# Side-chain changes in an antibody Fv designed against BamE

The target was outer membrane protein assembly factor BamE from Candidatus Nitrohelix vancouverensis.

Target sequence: MCLALVLCLGLAACGTTGQKFDENLFGSIENGKTTQKEILDMFGPPYQKGLENGDFIWVYEYNKYNLLSGNVSKDLHISFDRDGIVKSHQFMSN

Starting VH and VL, each numbered sequentially: VH: QVQLVQSGAEVKKPGASVKVSCKASGYNIDDFLAHWVRQAPGQGLEWMGEIYPEYGTTNYNEKFNTRVTMTRDTSTSTVYMELSSLRSEDTAVYYCVLNGLFGPPSFIYYWGQGTTVTVSS VL: DIQLTQSPSFLSASVGDRVTITCSASTSVLGVEWYQQKPGKAPKLLIYTTSNLASGVPSRFSGSGSGTEFTLTISSLQPEDFATYYCHQDVSGQFTFGQGTKLEIK

A model of the two together, with the target as the first chain:
């Protein structure tokens, strides 16, 4: 929580995009096995959804900017085949 | 095609509340994410919030957070939006918007016919 | 919060013209939807996820773009295309619309 005006000296001093998700669960994702429903149950609704070359894309994103504690950036990208089965996934964190 | 039928027009005085319903007859609303969007006369589209009917969880636009409540009744395939402490600037057409949770249906947004709410003294 | 800005806000064109409407997002998004709205009616989905034509929508409508810049094109304007057009994005917790583009047919 950004608390003092001095700690947040401008619009970019504190801020959050996306929603927190439990990154500890990403090890439970199995390419070729895990379904969209199981991903929904693990992480909740995706931050963004898309369609690329017939594959469904779900993105989970959490970014927090804080001058005192530093920045947090966590991204989980999941592609699904047309049957809704995880095709690939990638987690990136600072 | 999902057909969404909303409740009828309402005329309210400032300070009152209004509750708008949106029925998806023949469908299990737990298969959808439901949104409410309003449009003031001559204005653009403004998102008010969403409800995830399976769990009853909600996410409201901060502008309305203290005045809006979204609920559902799975047995009647109906979602609701209640707006309290009405002001004249709440005069608008209110739409329910539903999309699926998985696969191609998740990119298809179904709109109700709209419910006109008029707030006047 | 993600802002969508449409250009132009108002457009007057003739039947048969090619019309292009742009939508700029304040941050990168995976895609946008395009809607047509006529007076007194709910918005009608034209394009989903940037470039996919919705069922029953004439092929003169098309969409393109990526990242922060997206376009809706009407290749040969028809009288029934007079309407207001909106771009839209569905990022969780933000279901955002552009301010709209009113298209009048001369």
């Amino acid at each position: 929580m950004c608390l003092a005006l001095v700690l947040c000296l401008g619009l970019a001093a504190c801020g959050t995009t996306g929603q927190k998700f439990d990154e500890n669960l990403f090890g439970s994702i199995e390419n070729g096995k895990t379904t969209q429903k199981e991903i929904l149950d693990m992480f909740g609704p995706p931050y963004q959804k898309g369609l690329e070359n017939g594959d469904f894309i779900w993105v989970y994103e959490y970014n927090k900017y804080n001058l005192l504690s530093g920045n947090v950036s966590k991204d989980l990208h999941i592609s699904f085949d047309r049957d809704g089965i995880v095709k690939s996934h990638q987690f990136m964190s600072n | 095609q999902v057909q969404l039928v909303q409740s009828g027009a309402e005329v309210k005085k400032p300070g009152a509340s209004v509750k708008v319903s949106c029925k998806a007859s023949g469908y299990n609303i737990d298969d959808f994410l439901a949104h409410w969007v309003r449009q003031a006369p001559g204005q653009g589209l403004e998102w008010m919030g969403e409800i995830y009917p399976e769990y009853g969880t909600t996410n409201y636009n901060e502008k309305f957070n203290t005045r809006v409540t979204m609920t559902r009744d799975t047995s009647t395939s109906t979602v609701y939006m209640e707006l309290s402490s009405l002001r004249s600037e709440d005069t608008a057409v209110y739409y329910c918007v539903l999309n699926g949770l998985f696969g191609p249906p998740s990119f298809i947004y179904y709109w109700g016919q709209g419910t006109t709410v008029t707030v006047s003294s | 919060d993600i802002q969508l800005t449409q250009s132009p806000s108002f457009l007057s064109a003739s039947v048969g013209d090619r019309v292009t409407i742009t939508c700029s997002a304040s941050t990168s998004v995976l895609g946008v939807e395009w809607y047509q709205q006529k007076p007194g009616k709910a918005p009608k989905l034209l394009i989903y996820t940037t470039s996919n034509l919705a069922s029953g929508v004439p092929s003169r409508f098309s969409g393109s773009g990526s990242g922060t810049e997206f376009t809706l094109t009407i290749s040969s304007l028809q009288p029934e295309d007079f309407a207001t057009y909106y771009c839209h994005q569905d990022v969780s917790g933000q279901f955002t619309f552009g301010q709209g583009t009113k298209l009048e047919i001369k």

All structures, and every judgment of whether a change strengthened, weakened or preserved binding, were computed rather than measured.

## Step 1: VH Glu107 and Trp109, VL Thr28

VH received glutamate in place of Phe107 and tryptophan in place of Tyr109; VL, threonine in place of Ser28. In CDR-H3, the phenylalanine had covered target Lys49, Gly50, Leu51 and Phe56, and the tyrosine had hydrogen-bonded to Lys49.

The variant was predicted to bind more weakly than the running best, the starting design. No new residue held a steady contact; glutamate probably suited that largely nonpolar patch poorly.

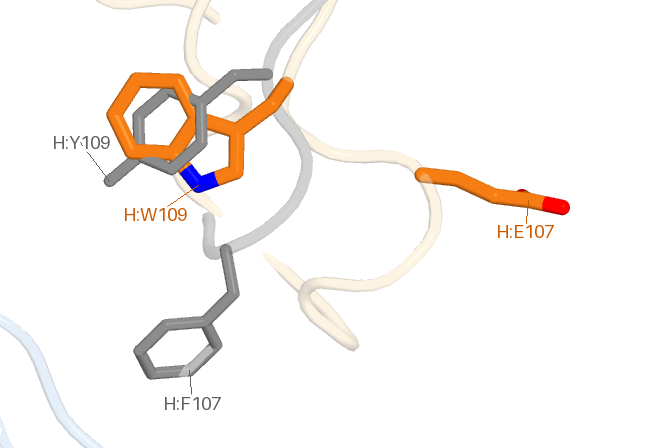
VH Glu107 and Trp109 with the old binder overlaid on the new pose: old side chains are gray, new ones orange, and target residues, elsewhere blue, too distant to draw. In every panel, a dashed line is a polar contact in that particular model; the text follows the consensus of the predictions, so the two can differ.

## Step 2: VL Ala28, Ile30 and Glu90

VL took alanine in place of Ser28, isoleucine in place of Leu30 and glutamate in place of Asp90. The leucine had lain along target Gln48 to Gly50, and the aspartate had paired with Lys49.

The modelled interface bound about equally well, leaving the running best unchanged. Isoleucine kept a backbone hydrogen bond to target Gln48 and reached Val59, while glutamate kept the salt bridge. These conservative replacements apparently did similar jobs.

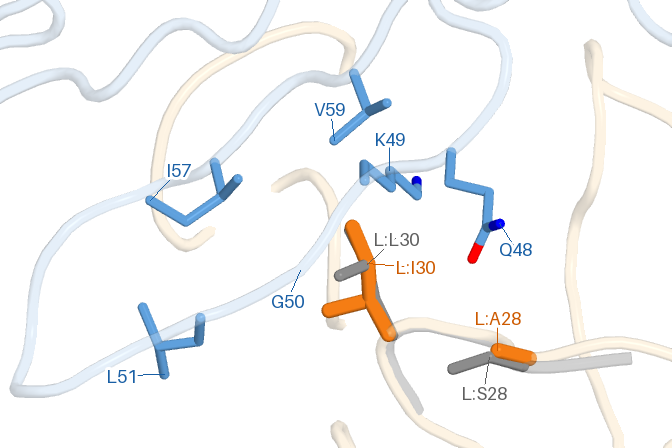
VL Ile30 and Ala28 with target Gln48 to Leu51, Ile57 and Val59.

## Step 3: VH Pro100 and Gln106

VH received proline in place of Gly100, which had no steady contact, and glutamine in place of Ser106, which had rested against target Lys49.

The changes seemed to help predicted binding and were carried forward. Glutamine hydrogen-bonded to target Trp58 and, through its backbone, Lys49. Its reach may have mattered, or proline may have stiffened CDR-H3.

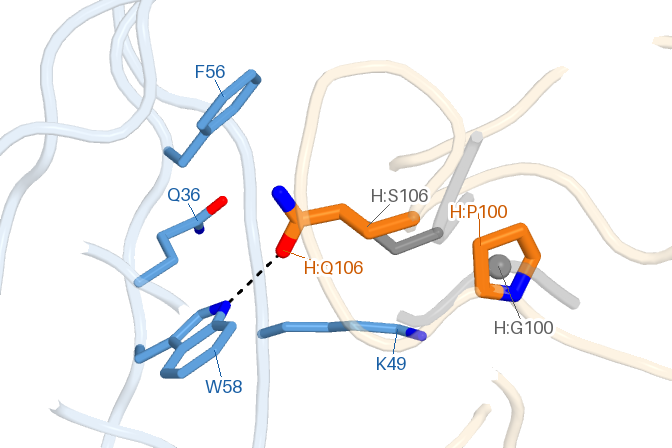
VH Gln106 and Pro100 with target Gln36, Lys49, Phe56 and Trp58.

## Step 4: VH Ile101, VL Ser30 and Gly91

VH took isoleucine in place of Leu101, which had touched target Leu40 and Pro45. VL took serine in place of Leu30 and glycine in place of Val91, which together had covered target Tyr47 to Lys49.

Predicted binding was far weaker than for the running best. Isoleucine shifted to target Trp58, and both VL positions lost steady contact, probably being too small to cover the strand.

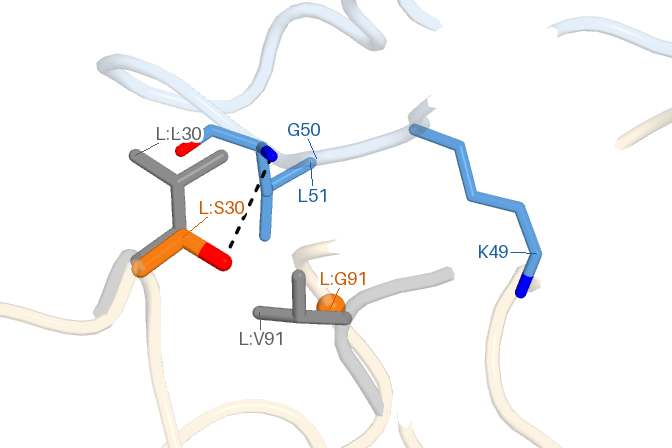
VL Ser30 and Gly91 with target Lys49 to Leu51, the old binder overlaid on the new pose.

## Step 5: VH Ser99 and Gly102

VH received serine in place of Asn99 and glycine in place of Phe102. The asparagine had hydrogen-bonded to target Lys49; the ring had met Trp58 and helix residues Gln36, Lys37 and Leu40.

The modelled interface bound far worse. Glycine only grazed the helix, and target Lys49 lost its bonds to VH positions 99 and 109. Either loss could have contributed.

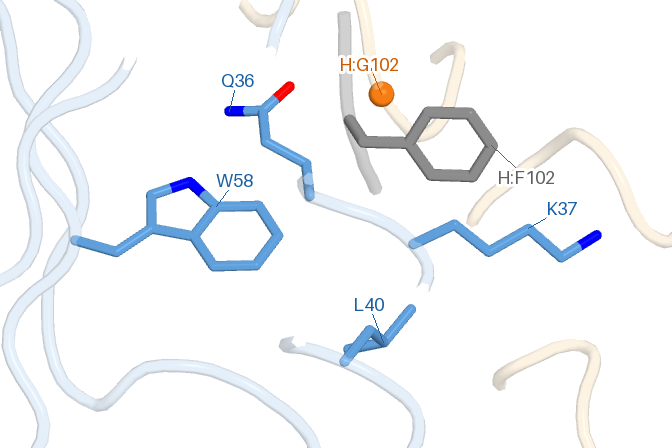
VH Gly102 with target Gln36, Lys37, Leu40 and Trp58.

## Step 6: VH Glu102, VL Lys91

This step put glutamate in place of VH Phe102, against the target helix, and lysine in place of VL Val91, against target Tyr47 and Gln48.

The changes seemed to do little to predicted binding and were not kept. Glutamate packed against target Gln36 alone, while lysine preserved valine's contacts, presumably through its hydrocarbon stem.

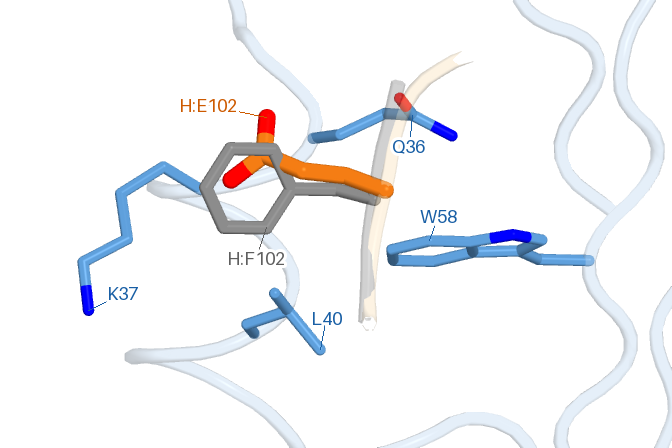
VH Glu102 with target Gln36, Lys37, Leu40 and Trp58.

## Step 7: VH Tyr99 and Leu104, VL Met94

VH took tyrosine in place of Asn99 and leucine in place of Pro104; VL, methionine in place of Gln94. The originals had respectively bonded to target Lys49, leaned on Phe56 and grazed Tyr47.

The variant was expected to bind more weakly than the running best. Tyrosine touched the lysine without bonding, leucine lost contact, and VH Gly103 and Gln106 lost backbone bonds, suggesting a disturbed loop.

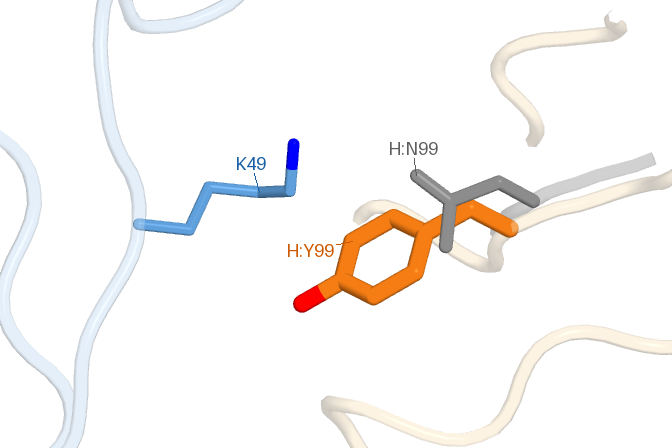
VH Tyr99 with target Lys49.

## Step 8: VH Asp59, Lys100 and Ala103, VL Ile30

VH received aspartate in place of Asn59, lysine in place of Pro100 and alanine in place of Gly103; VL, isoleucine in place of Leu30. The first two originals had skimmed the target, and the others had made backbone bonds to its Gln36 and Gln48, respectively.

The computed interface bound far worse. Isoleucine kept its bond, but alanine did not, and VH Gln106 lost its hydrogen bonds too. CDR-H3 may have depended on proline or glycine for its shape.

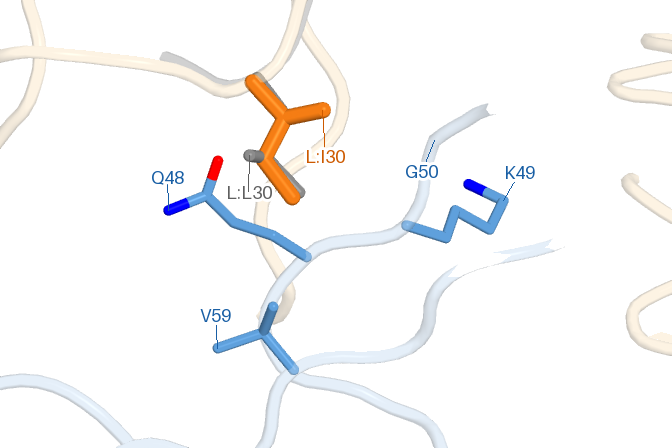
VL Ile30 with target Gln48 to Gly50 and Val59.

## Step 9: VH Glu105 and Thr108, VL Lys91 and Ile92

VH took glutamate in place of Pro105 and threonine in place of Ile108, neither previously in steady contact. VL took lysine in place of Val91 and isoleucine in place of Ser92, both in CDR-L3 against target Tyr47.

The changes appeared to help predicted binding and were kept. Isoleucine preserved a backbone bond to target Tyr47 and reached Gln19, while VL Gln94 gained a bond to that tyrosine. CDR-L3 may have fitted better, although indirect VH effects remained possible.

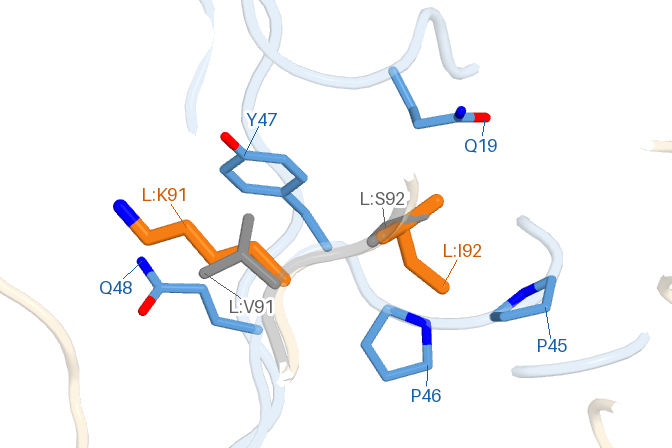
VL Ile92 and Lys91 with target Gln19 and Pro45 to Gln48.

## Step 10: VH Ser33, Glu102 and Met107

VH received serine in place of Leu33, glutamate in place of Phe102 and methionine in place of Phe107. The leucine had lacked steady contact; the rings had covered the target's helix and its Leu51 patch, respectively.

The variant was predicted to bind more strongly than the running best and replaced it. Methionine preserved the nonpolar packing, and glutamate touched target Gln36, Leu40 and Trp58. VH Tyr55 reached target Gly44 and Pro45, and VH Pro100 made a backbone bond to target Lys49, suggesting that the loops had resettled together.

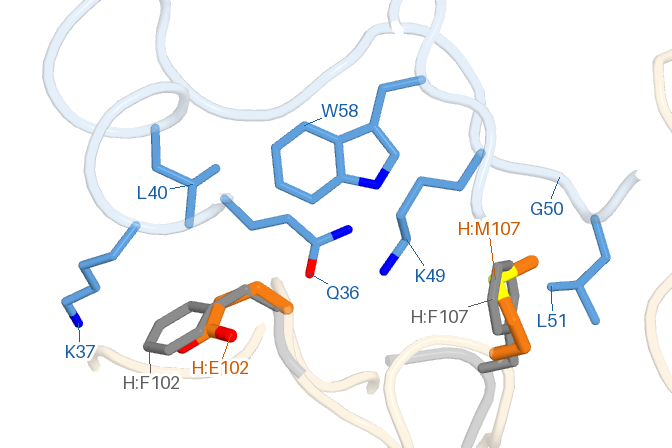
VH Met107 and Glu102 with target residues including Gln36, Leu40, Leu51 and Trp58.

## Step 11: VH Phe55, VL Thr91 and Phe92

VH took phenylalanine in place of Tyr55; VL, threonine in place of Lys91 and phenylalanine in place of Ile92. Together the originals had lined target Gly44 to Gln48.

The modelled interface bound much the same, so the running best stood. Threonine gained a hydrogen bond to target Gln48 while VL Gln94 lost its own, perhaps an even trade.

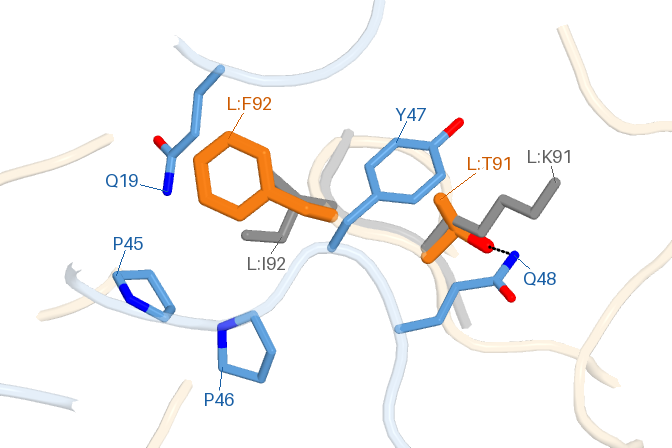
VL Phe92 and Thr91 with target Gln19 and Pro45 to Gln48.

## Step 12: VH Leu55, Asp99 and Asn100

VH received leucine in place of Tyr55, aspartate in place of Asn99 and asparagine in place of Pro100. The tyrosine had covered target Gly44 and Pro45; the others had bonded to Lys49.

The changes seemed to hurt predicted binding greatly. Aspartate formed a salt bridge with that lysine, but the other new residues lacked steady contact and VH Glu102 lost its packing. The charge pair apparently could not compensate.

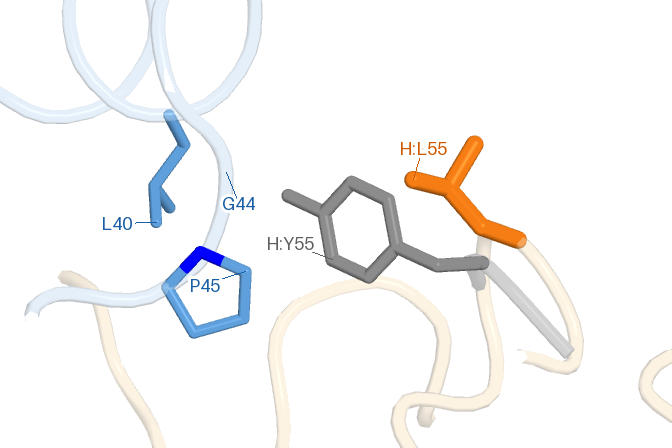
VH Leu55 with target Leu40, Gly44 and Pro45.

## Step 13: VH Asn103, VL Val49

This step put asparagine in place of VH Gly103, backbone-bonded to target Gln36, and valine in place of VL Thr49, against target Gly50 and Leu51.

Expected binding was far weaker than for the running best. Valine kept its packing, and asparagine added contacts with target Gln36 and Phe56, though VH Gln106 lost its bond to the former. The contacts hardly explained so large a drop; backbone strain was one possibility.

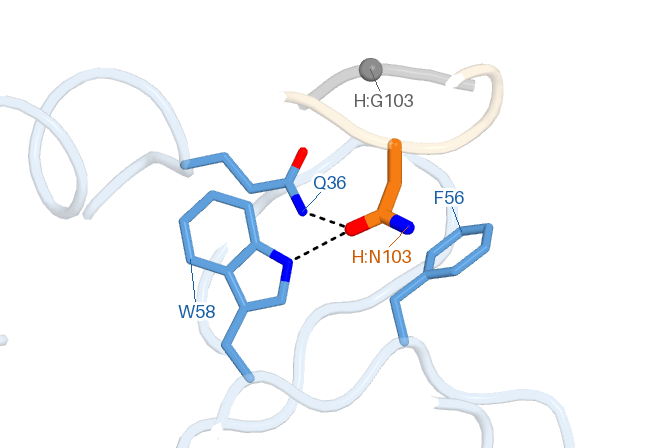
VH Asn103 with target Gln36, Phe56 and Trp58.

## Step 14: VH Tyr102, VL Met30, Val90 and Trp91

VH took tyrosine in place of Glu102, against the target helix. VL took methionine in place of Leu30, valine in place of Asp90 and tryptophan in place of Lys91, all beside target Gln48.

The computed interface bound worse. Methionine traded target Lys49 and Gly50 for Ile57 and Val59, while VH Tyr55 and VL Ile92 left target Pro45. Added bulk may have displaced neighboring loops.

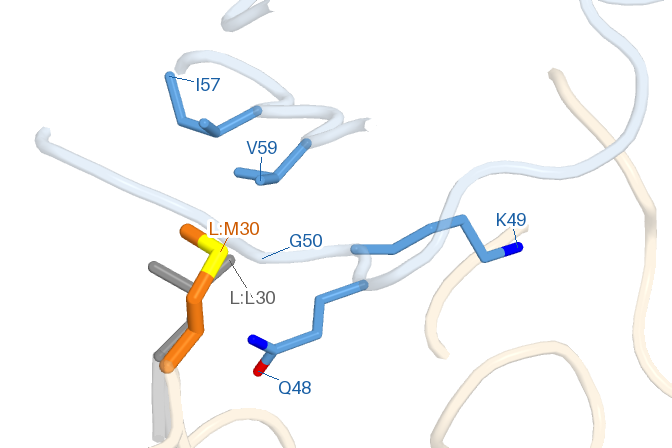
VL Met30 with target Gln48 to Gly50, Ile57 and Val59.

## Step 15: VH Trp55, VL Pro49

This step put tryptophan in place of VH Tyr55, over target Gly44 and Pro45, and proline in place of VL Thr49, beside target Gly50 and Leu51.

The changes seemed neutral for predicted binding and were dropped. Tryptophan kept tyrosine's contacts and proline still touched target Leu51, so the packing was probably comparable.

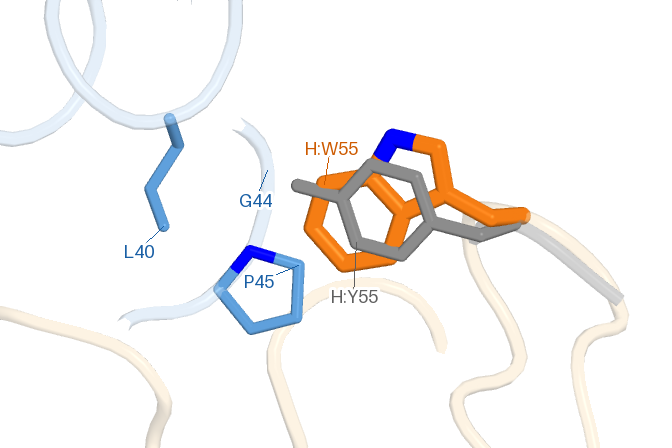
VH Trp55 with target Leu40, Gly44 and Pro45.

## Step 16: VH Asp102, Leu103 and Leu106

VH received aspartate in place of Glu102 and leucine in place of both Gly103 and Gln106. All had contacted target Gln36, and the glutamine had also bonded to Lys49 and Trp58.

The variant was predicted to bind far more weakly than the running best. Aspartate merely brushed target Leu40, and VH Leu103 lost contact. VH Leu106 packed without hydrogen bonding, probably a poor exchange among polar partners.

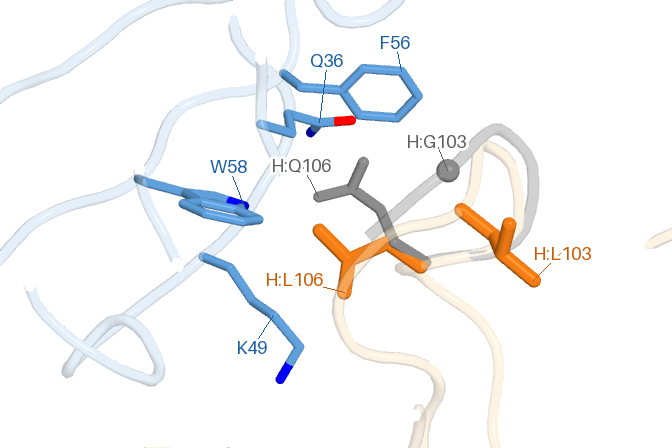
VH Leu106 and Leu103 with target Gln36, Lys49, Phe56 and Trp58.

## Step 17: VH Gly102 and Phe107

VH took glycine in place of Glu102, against the target helix, and phenylalanine in place of Met107, on the target's Leu51 patch.

The modelled interface bound about as well, and the running best remained. Phenylalanine matched methionine's contacts while glycine made only glancing ones, suggesting that a side chain at VH 102 was dispensable here.

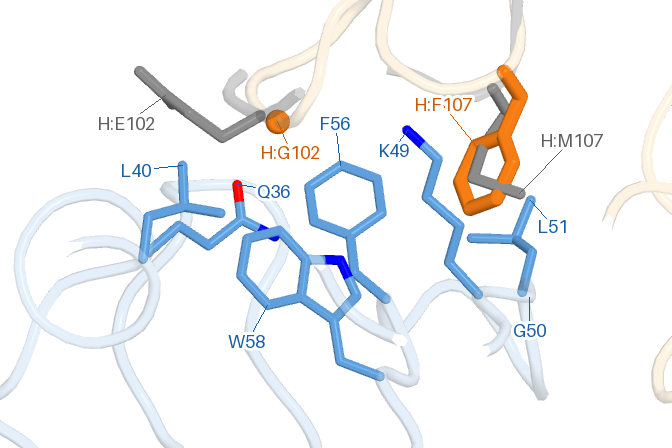
VH Phe107 and Gly102 with target residues including Gln36, Leu51, Phe56 and Trp58.

## Step 18: VH Phe104 and Glu107, VL Phe30 and Asn91

VH received phenylalanine in place of Pro104 and glutamate in place of Met107; VL, phenylalanine in place of Leu30 and asparagine in place of Lys91. Together the originals had touched target Tyr47 to Leu51 and Phe56.

The changes seemed to hurt predicted binding severely. The variant could not be placed reliably on the target, so no contacts could explain the result.

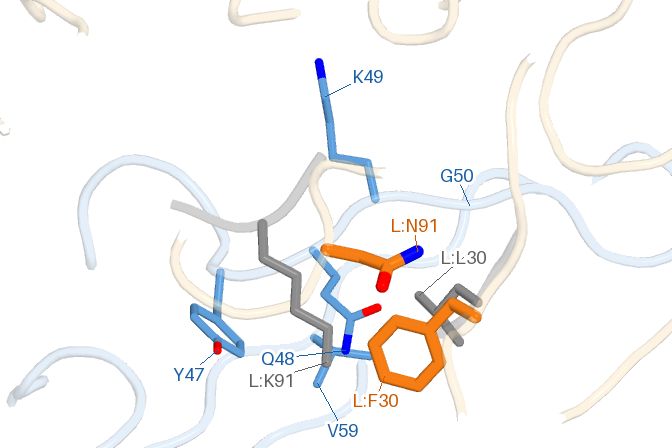
VL Phe30 and Asn91, overlaid on the earlier design's pose, with target Tyr47 to Gly50 and Val59.

## The resulting design

The overall best came from step 10, retained the changes from steps 3 and 9, and was predicted to bind far better than the start.

Final sequence: VH: QVQLVQSGAEVKKPGASVKVSCKASGYNIDDFSAHWVRQAPGQGLEWMGEIYPEYGTTNYNEKFNTRVTMTRDTSTSTVYMELSSLRSEDTAVYYCVLNPLEGPEQMTYYWGQGTTVTVSS VL: DIQLTQSPSFLSASVGDRVTITCSASTSVLGVEWYQQKPGKAPKLLIYTTSNLASGVPSRFSGSGSGTEFTLTISSLQPEDFATYYCHQDKIGQFTFGQGTKLEIK

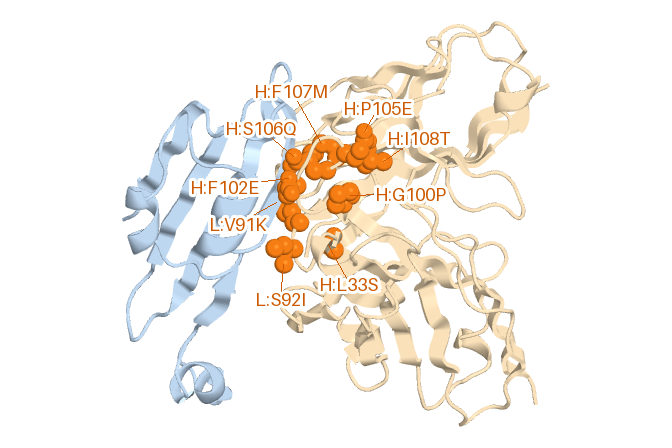
The final complex, with the target pale blue, the binder pale orange and side chains differing from the start as orange spheres.

## What BamE asked of a binder

The predictions favored covering the target's Tyr47 to Leu51 strand with hydrocarbon: methionine or phenylalanine at VH 107, leucine or isoleucine at VL 30, and enough side chain to pack at VL 91. Backbone hydrogen bonds from VL 30 and 92 accompanied that packing.

They also favored hydrogen bonds to target Gln36, Lys49 and Trp58, supplied by the amides of VH Asn99 and Gln106 and a loop backbone containing VH Pro100 and Gly103. An aromatic ring suited VH 55, while VH 102 was comparatively tolerant.

Designs fared worse in prediction with glutamate at VH 107, tiny residues at VL 30 and 91, or replacements for VH Asn99, Pro100, Gly103 or Gln106. Because changes always came in groups, each single-position preference remained an inference.